Scientist: The target is an archaeal KH type-2 domain-containing protein. Its site is a mostly helical surface with a glycine-rich loop and a neighbouring strand, and the binder is an antibody Fv.

Target sequence: MEEEQKDKIKSMLDVEIDRIEEDGNKVTIFVPEGQAAKAIGSGGAVVRSVELVLDKELEIKETS

Starting design: VH: EVQLVQSGAEVKKPGESLKISCKGSGYSLIGLFIGWVRQMPGKGLEWMGIIYMEDLVIRYSPSFQGQVTISADKSITTAYLQWSSLKASDTAMYYCARLDFDDEGISMHWGQGTLVTVSS VL: DIVMTQTPLSSPVTLGQPASISCRSSQSLLHNSGYTRLYWLQQRPGQPPRLLIYEVSNRFSGVPDRFSGSGAGTDFTLKISRVEAEDVGVYYCMQLRGYPLTFGGGTKVEIK

Predicted structure:
Amino acid sequence: MEEEQKDKIKSMLDVEIDRIEEDGNKVTIFVPEGQAAKAIGSGGAVVRSVELVLDKELEIKETS
Amino acid sequence: EVQLVQSGAEVKKPGESLKISCKGSGYSLIGLFIGWVRQMPGKGLEWMGIIYMEDLVIRYSPSFQGQVTISADKSITTAYLQWSSLKASDTAMYYCARLDFDDEGISMHWGQGTLVTVSS
Amino acid sequence: DIVMTQTPLSSPVTLGQPASISCRSSQSLLHNSGYTRLYWLQQRPGQPPRLLIYEVSNRFSGVPDRFSGSGAGTDFTLKISRVEAEDVGVYYCMQLRGYPLTFGGGTKVEIK
């Protein structure tokens, strides 16, 4: 994943990101425990905006 | 209140160029998209493309890729739709739609429309 | 492309009676975040579209509670519990699940 794309994800999600895993067009973003709801946003708005910018499918998971 | 104001109706001939505008209000560009929608006379709605206002990245719907140019001036929160050479089949109503995505959800607002008539 | 199919094409309704509009998608609109990317728009005669319902069932600000949305996966419904004269117009479903973004073909609601 390009560094510019990682920076865009970080700026738009507004949470700490523990790691990012990429599998083709799917990106899994690991956030600290308790932060997934903030990263997703009400109605999934925040994660959806990032998907639109990147043209990728995102999934948010918490690190345990 | 969020308002989108589009430029006025246009009557053009085939082969002429045209650039129409959609001016929004508000101050935050993060999570802000402007999309363009075509409605041909008596027909439904078709997405043409969207632009993310913060970084000006554009996504065209495939049937409109290469047919129009979407652009913006983020300093005045204005998006544009442009043709280099109009065809009679471009006669339609063109709407801009503002999509706001934030941690409180999604909101959507529409401009009043710009009627473009292309006839010889 | 995700194809959105609306039925009926036209829905003449007696004033004060309910109306029901169906929208079906060619693929699931469920996102892995748990939200379903289905929206309803209203276009009154001579006016631009406006958002009625977002994410299947949530009424947008200023939308009367006689409008309700339901459904899941690929099968969605917009209901108007008691049709008023101001509800005349064309209703569109729209998906934001996949690119390109797409609309349904529209359903005209009119008073008979």
């Amino acid at each position: 994943m390009e560094e510019e794309q990682k920076d865009k994800i970080k700026s738009m999600l507004d949470v700490e990101i523990d790691r990012i895993e990429e599998d083709g067009n799917k990106v899994t973003i690991f956030v600290p425990e308790g932060q997934a709801a903030k990263a997703i946003g009400s109605g999934g708005a925040v994660v959806r905006s990032v998907e639109l910018v990147l043209d990728k499918e995102l999934e948010i998971k918490e690190t345990s | 209140e969020v308002q989108l104001v589009q430029s006025g109706a246009e009557v053009k001939k085939p082969g002429e160029s045209l650039k129409i505008s959609c001016k929004g209000s508000g101050y935050s560009l993060i999570g802000l998209f402007i999309g363009w929608v075509r409605q041909m006379p008596g027909k439904g709605l078709e997405w043409m493309g969207i632009i993310y206002m913060e970084d000006l990245v554009i996504r065209y719907s495939p049937s409109f890729q290469g047919q129009v140019t979407i652009s913006a001036d983020k300093s005045i929160t204005t998006a544009y739709l442009q043709w280099s050479s109009l065809k009679a089949s471009d006669t339609a109503m063109y709407y801009c739609a503002r999509l706001d995505f934030d941690d409180e959800g999604i909101s959507m607002h529409w401009g009043q429309g710009t009627l473009v008539t292309v006839s010889s | 492309d995700i194809v959105m199919t609306q039925t009926p094409l036209s829905s003449p309704v007696t004033l004060g009676q309910p109306a029901s509009i169906s929208c079906r998608s060619s693929q699931s609109l469920l996102h892995n975040s748990g939200y379903t990317r289905l929206y309803w728009l209203q276009q009154r005669p001579g006016q631009p579209p406006r958002l009625l319902i977002y994410e299947v069932s949530n009424r947008f600000s200023g939308v009367p509670d006689r409008f309700s949305g339901s459904g899941a996966g690929t099968d969605f419904t917009l209901k108007i519990s008691r049709v008023e004269a101001e509800d005349v117009g064309v209703y569109y479903c729209m998906q934001l699940r996949g690119y390109p973004l797409t609309f349904g073909g529209g359903t005209k609601v009119e008073i008979k």

Colleague: All structures and binding outcomes here are computed, not measured. Numbering runs sequentially along each chain.

Scientist: Is a design with heavy-chain Y52F and light-chain L101T expected to keep, gain or lose binding?

Colleague: Likely to keep it, so the starting design stays. Heavy-chain Y52 in CDR-H2 rests against target M12 and V53, while light-chain L101 has no steady contact. Phenylalanine preserves the ring, but this design cannot be placed reliably, so contacts don't explain the tie.

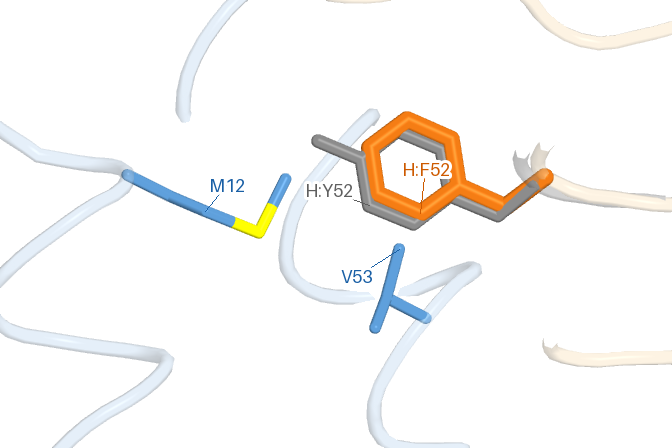
Heavy-chain Y52F beside target M12 and V53, with the old side chain gray, the new one orange and target residues blue. Here and below, any dashes link polar atoms that lie close in one sampled model; the text counts only contacts that most of the models share.

Scientist: What would you expect from heavy-chain G31R with light-chain N32S?

Colleague: Expect much stronger binding; this becomes the best design so far. In CDR-H1, the glycine has no steady contact, whereas arginine lies against target M12, V46 and S49 and hydrogen-bonds to the M12 backbone. In CDR-L1, serine keeps asparagine's hydrogen bond to the target L58 backbone but loses contact with E59. The light-chain G98 backbone also gains a bond to target R48. Arginine's long stem and polar tip plausibly suit this surface, though neither substitution is tested alone.

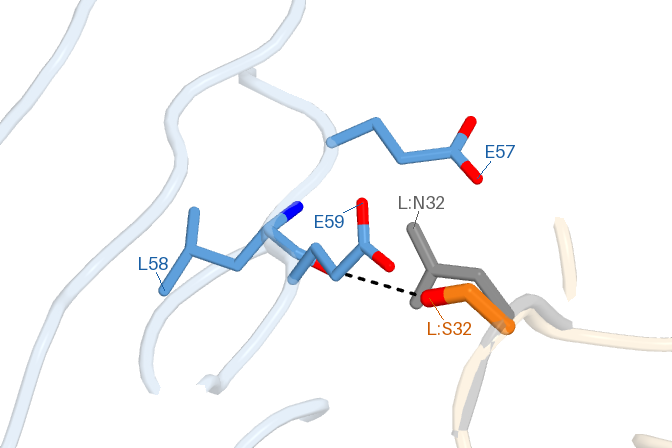
Light-chain N32S beside target E57, L58 and E59.

Scientist: Carrying both forward, would light-chain Y35N and E55T help or hurt?

Colleague: Neither, really, in the prediction, so they aren't kept. Light-chain Y35 covers target loop residues G43 and G44, while asparagine reaches only G43. In CDR-L2, E55 lies against target G43, which threonine merely grazes. Light-chain S32 also loses its hydrogen bond, so these contacts seem to have some slack.

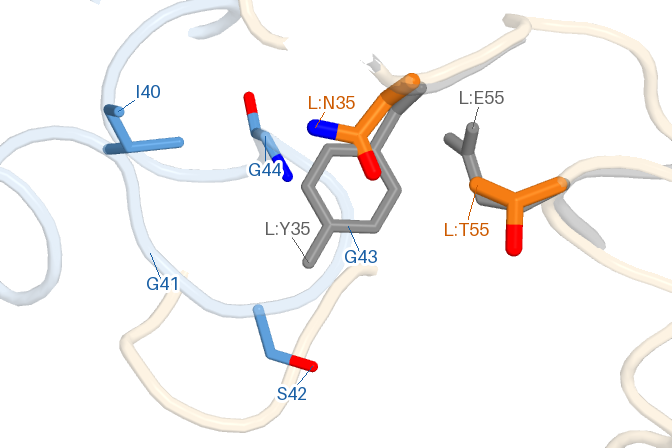
Light-chain Y35N and E55T beside target I40 through G44.

Scientist: Do heavy-chain R31L and G105N favour or disfavour binding?

Colleague: They strongly disfavour predicted binding, and no dependable complex emerges. Leucine cannot supply arginine's hydrogen bond to target M12. Heavy-chain G105 in CDR-H3 skims target S42 and A45, where asparagine might be crowded.

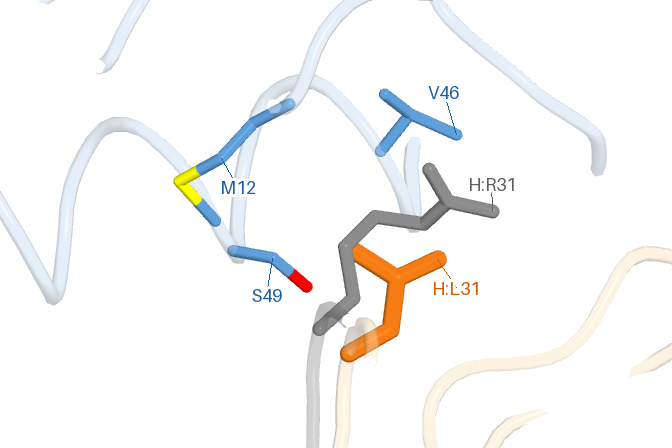
Heavy-chain R31L beside target M12, V46 and S49.

Scientist: True or false: heavy-chain R31V with F33S would outperform the best design so far.

Colleague: False, it is predicted to underperform badly. Heavy-chain F33 sits against target S49, L52 and V53, a largely hydrophobic helix face. Both replacements are much smaller and presumably leave that helix uncovered, although the new arrangement is uncertain.

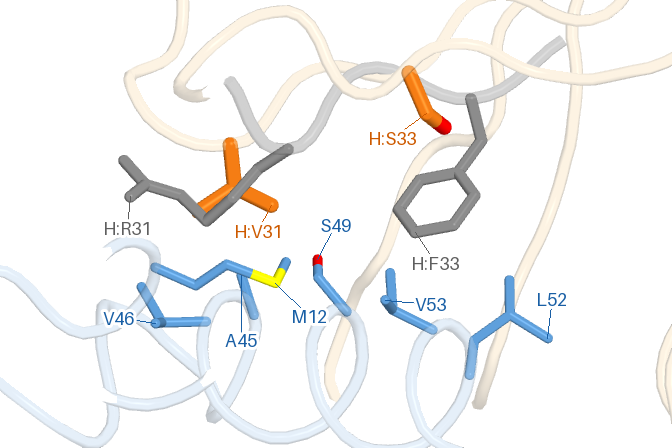
Heavy-chain R31V and F33S beside target M12, V46, S49, L52 and V53.

Scientist: Should heavy-chain D103G with light-chain Y35F keep, gain or lose binding?

Colleague: It is expected to keep it, and the best design so far stands. Heavy-chain position 103 bonds to target S42 backbone to backbone, which glycine also manages. Phenylalanine covers target G43 and G44 as tyrosine does and adds I40, suggesting that the hydroxyl is dispensable.

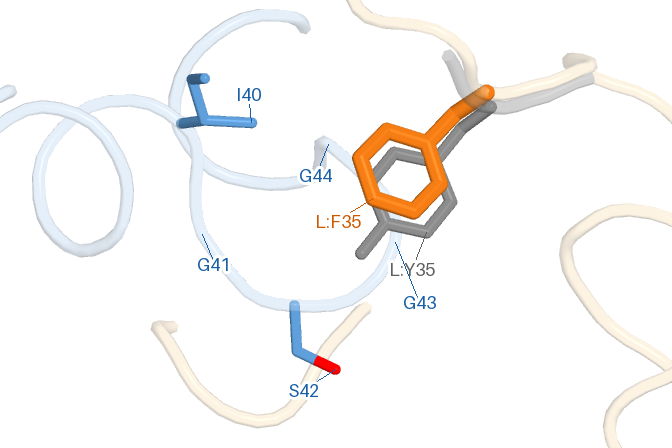
Light-chain Y35F beside target I40 through G44.

Scientist: What would you expect from heavy-chain Y52Q with light-chain Y35E?

Colleague: Expect much weaker binding, with no trustworthy placement. Flexible polar side chains replace two rings, one on target M12 and V53, the other on G43 and G44. Losing both packing surfaces may be the cause.

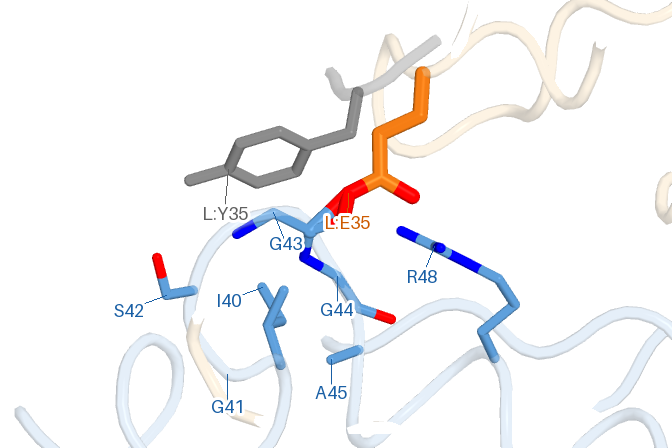
Light-chain Y35E beside target I40 through A45 and R48.

Scientist: Would light-chain S32V and Y35Q help or hurt?

Colleague: Hurt, according to the prediction. Valine lacks serine's hydroxyl, loses the bond to the target L58 backbone and only brushes L58 and E59. Glutamine retains target G43 but not G44. Similar losses are tolerated in the light-chain Y35N design, so contacts don't fully explain this drop.

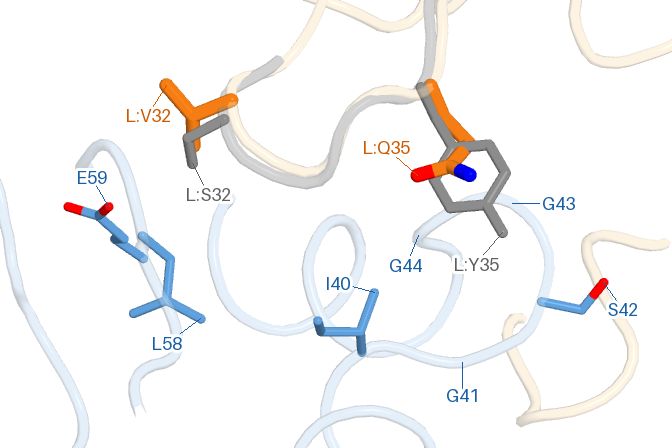
Light-chain S32V and Y35Q beside target G43, G44, L58 and E59.

Scientist: Comment on whether heavy-chain Y52V with light-chain E55T favours binding.

Colleague: It disfavours modelled binding. Valine keeps tyrosine's contact with target V53 but misses M12, and threonine again hardly reaches G43. New contacts from light-chain H31, S32 and S33 to target V47, E59 and I40, respectively, don't compensate. Since E55T also appears in a tied design, the shortened heavy-chain residue is the likelier cause.

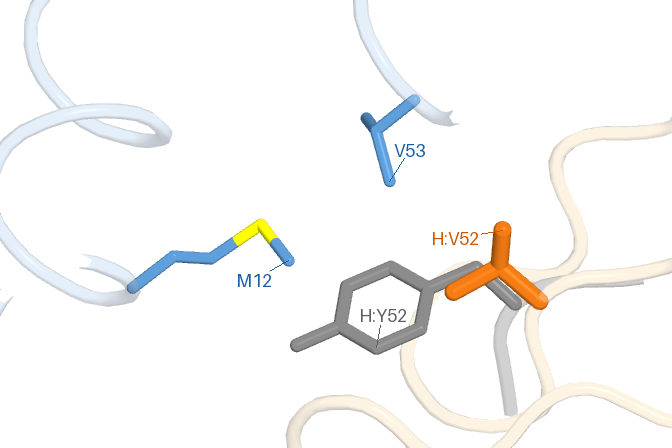
Heavy-chain Y52V beside target M12 and V53.

Scientist: True or false: heavy-chain F33Y with light-chain Y35R would beat the best design so far.

Colleague: False, it is predicted to fall far behind. The added hydroxyl may fit poorly by target L52 and V53, while arginine replaces the ring on the glycine loop with a positive charge near target R48. Without a reliable structure, both explanations are tentative.

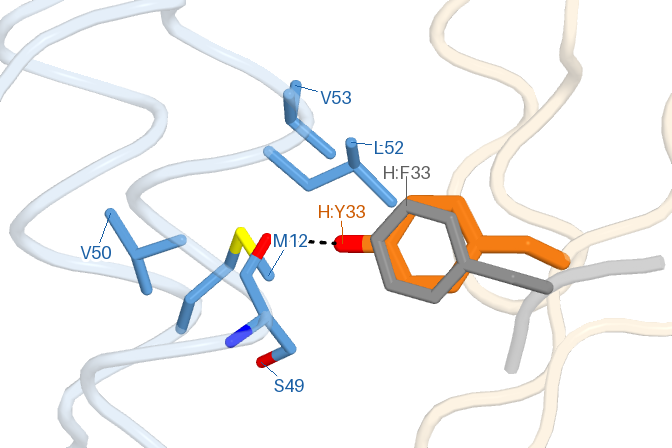
Heavy-chain F33Y beside target M12, S49, L52 and V53.

Scientist: Are heavy-chain R31F and F101I expected to keep, gain or lose binding?

Colleague: Likely to lose a great deal, and the complex is poorly defined. Heavy-chain F101 in CDR-H3 spans target A45, R48, S49 and L52. Isoleucine is hydrophobic too, but may not cover that stretch of helix, and phenylalanine at heavy-chain 31 lacks arginine's hydrogen-bonding tip.

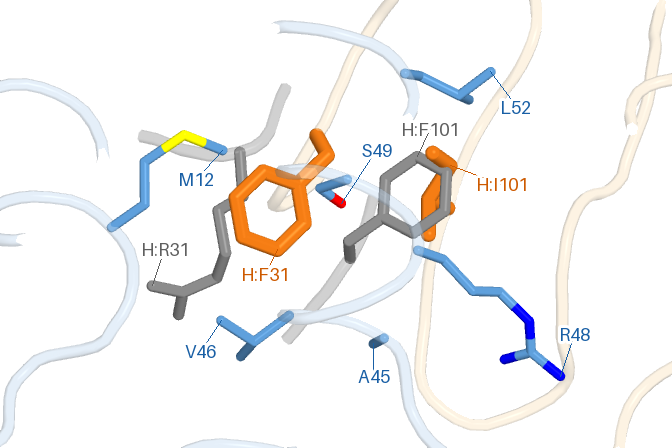
Heavy-chain R31F and F101I beside target M12, A45, R48, S49 and L52.

Scientist: What would you expect from heavy-chain F101N with light-chain Y35S?

Colleague: Expect far weaker binding. Small polar residues replace the rings on the target's helix and glycine loop, probably removing packing from both. No convincing arrangement emerges to show which matters more.

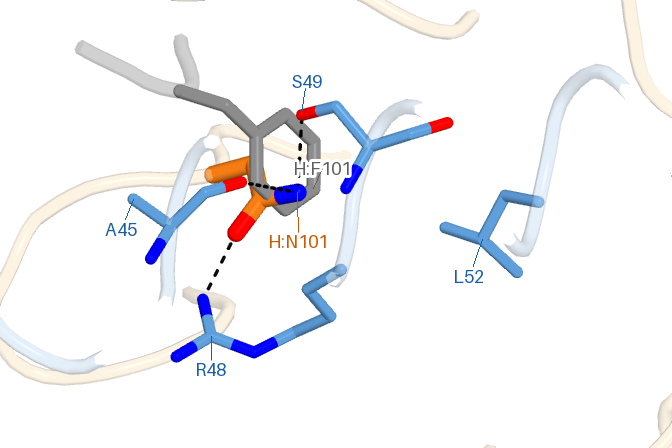
Heavy-chain F101N beside target A45, R48, S49 and L52.

Scientist: Would heavy-chain R31W and D102Y help or hurt?

Colleague: Hurt greatly, by the prediction, leaving the binder's position unresolved. Rigid tryptophan may be unable to follow arginine's path to the target M12 backbone. Heavy-chain D102 only lightly meets target S42, A45 and V46, and there may be no room for tyrosine.

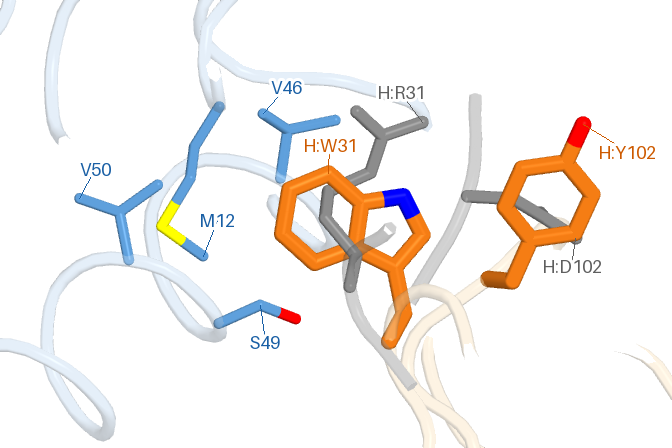
Heavy-chain R31W and D102Y with target M12, V46, S49 and V50.

Scientist: Does heavy-chain R31W favour or disfavour binding when paired with G105T instead?

Colleague: The pair strongly disfavours computed binding, again without a credible placement. Threonine adds a branched side chain where glycine skims target S42 and A45. The shared loss of arginine is suspicious, but each partner substitution could also contribute.

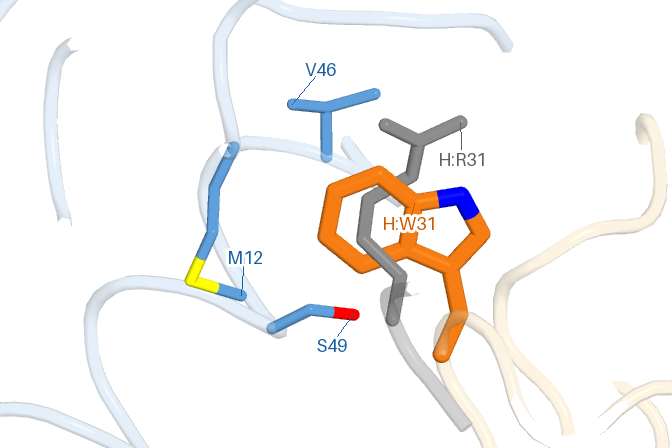
Heavy-chain R31W beside target M12, V46 and S49.

Scientist: True or false: heavy-chain R31F with F33M would outperform the best design so far.

Colleague: False, its predicted binding is far weaker and its geometry uncertain. Phenylalanine cannot make arginine's bond to target M12, and flexible methionine may substitute poorly for a flat ring against S49, L52 and V53.

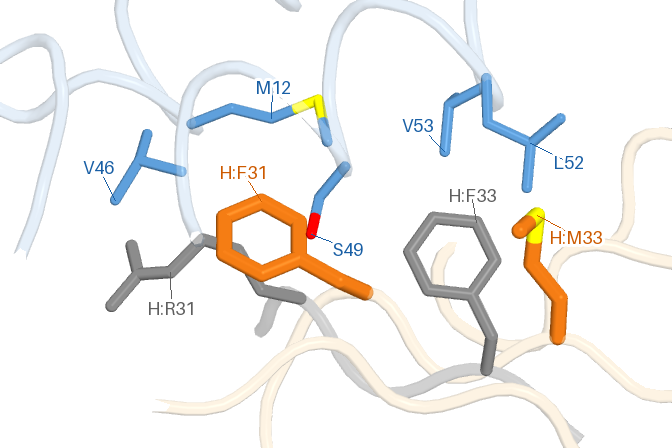
Heavy-chain R31F and F33M beside target M12, V46, S49, L52 and V53.

Scientist: Are light-chain R37Y and G98Y expected to keep, gain or lose binding?

Colleague: Likely to gain it, so both are kept. Light-chain R37 in CDR-L1 presses against target R48, putting two positive charges together. Tyrosine retains that packing and a hydrogen bond to the target G44 backbone, and now rests on G44 too. In CDR-L3, Y98 loses glycine's backbone bond to target R48 and only grazes it. Light-chain H31 and S33 gain contacts with target V47 and I40, respectively. Relief of repulsion is plausible, but the substitutions come together, and light-chain R97 now brings its own charge near target R48.

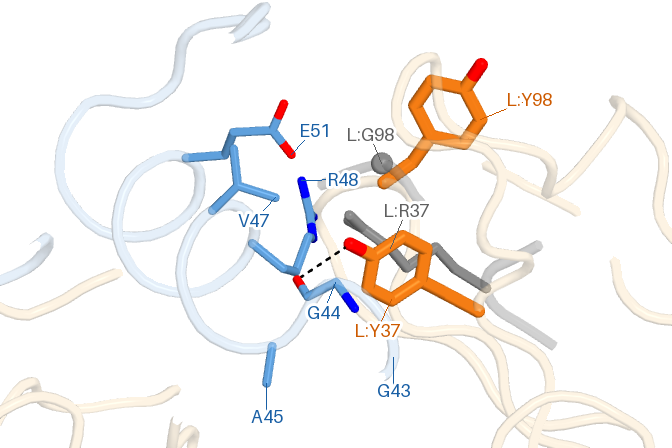
Light-chain R37Y and G98Y beside target G44, V47, R48 and E51.

Scientist: Which design ranks highest overall?

Colleague: The one carrying heavy-chain G31R and light-chain N32S, R37Y and G98Y. Its predicted binding is far better than the starting design's, with moderate confidence in the interface.

Final design: VH: EVQLVQSGAEVKKPGESLKISCKGSGYSLIRLFIGWVRQMPGKGLEWMGIIYMEDLVIRYSPSFQGQVTISADKSITTAYLQWSSLKASDTAMYYCARLDFDDEGISMHWGQGTLVTVSS VL: DIVMTQTPLSSPVTLGQPASISCRSSQSLLHSSGYTYLYWLQQRPGQPPRLLIYEVSNRFSGVPDRFSGSGAGTDFTLKISRVEAEDVGVYYCMQLRYYPLTFGGGTKVEIK

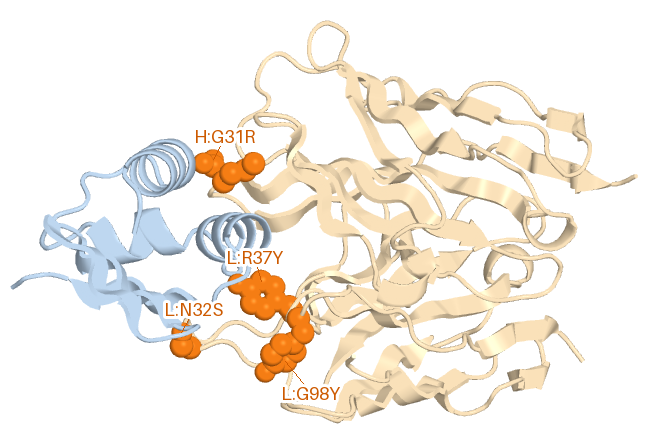
The whole final complex, with the target pale blue, the binder pale orange and side chains that differ from the start as orange spheres.

Scientist: What does this target want from a binder?

Colleague: The predictions favour arginine at heavy-chain 31, reaching the target M12 backbone, and aromatic rings at heavy-chain 33, 52 and 101 over the helical surface. They favour tyrosine at light-chain 37 beside target R48. Around this core, heavy-chain D55 and R59 and light-chain R97 form modelled salt bridges with target K8, D55 and E57, respectively. The target loop seems more forgiving, accepting glycine at heavy-chain 103 and phenylalanine or asparagine at light-chain 35.

Because the substitutions are paired, these preferences are inferences. Still, the predictions argue against hydrophobic replacements for heavy-chain R31 and against trading the heavy-chain rings for smaller or more polar side chains.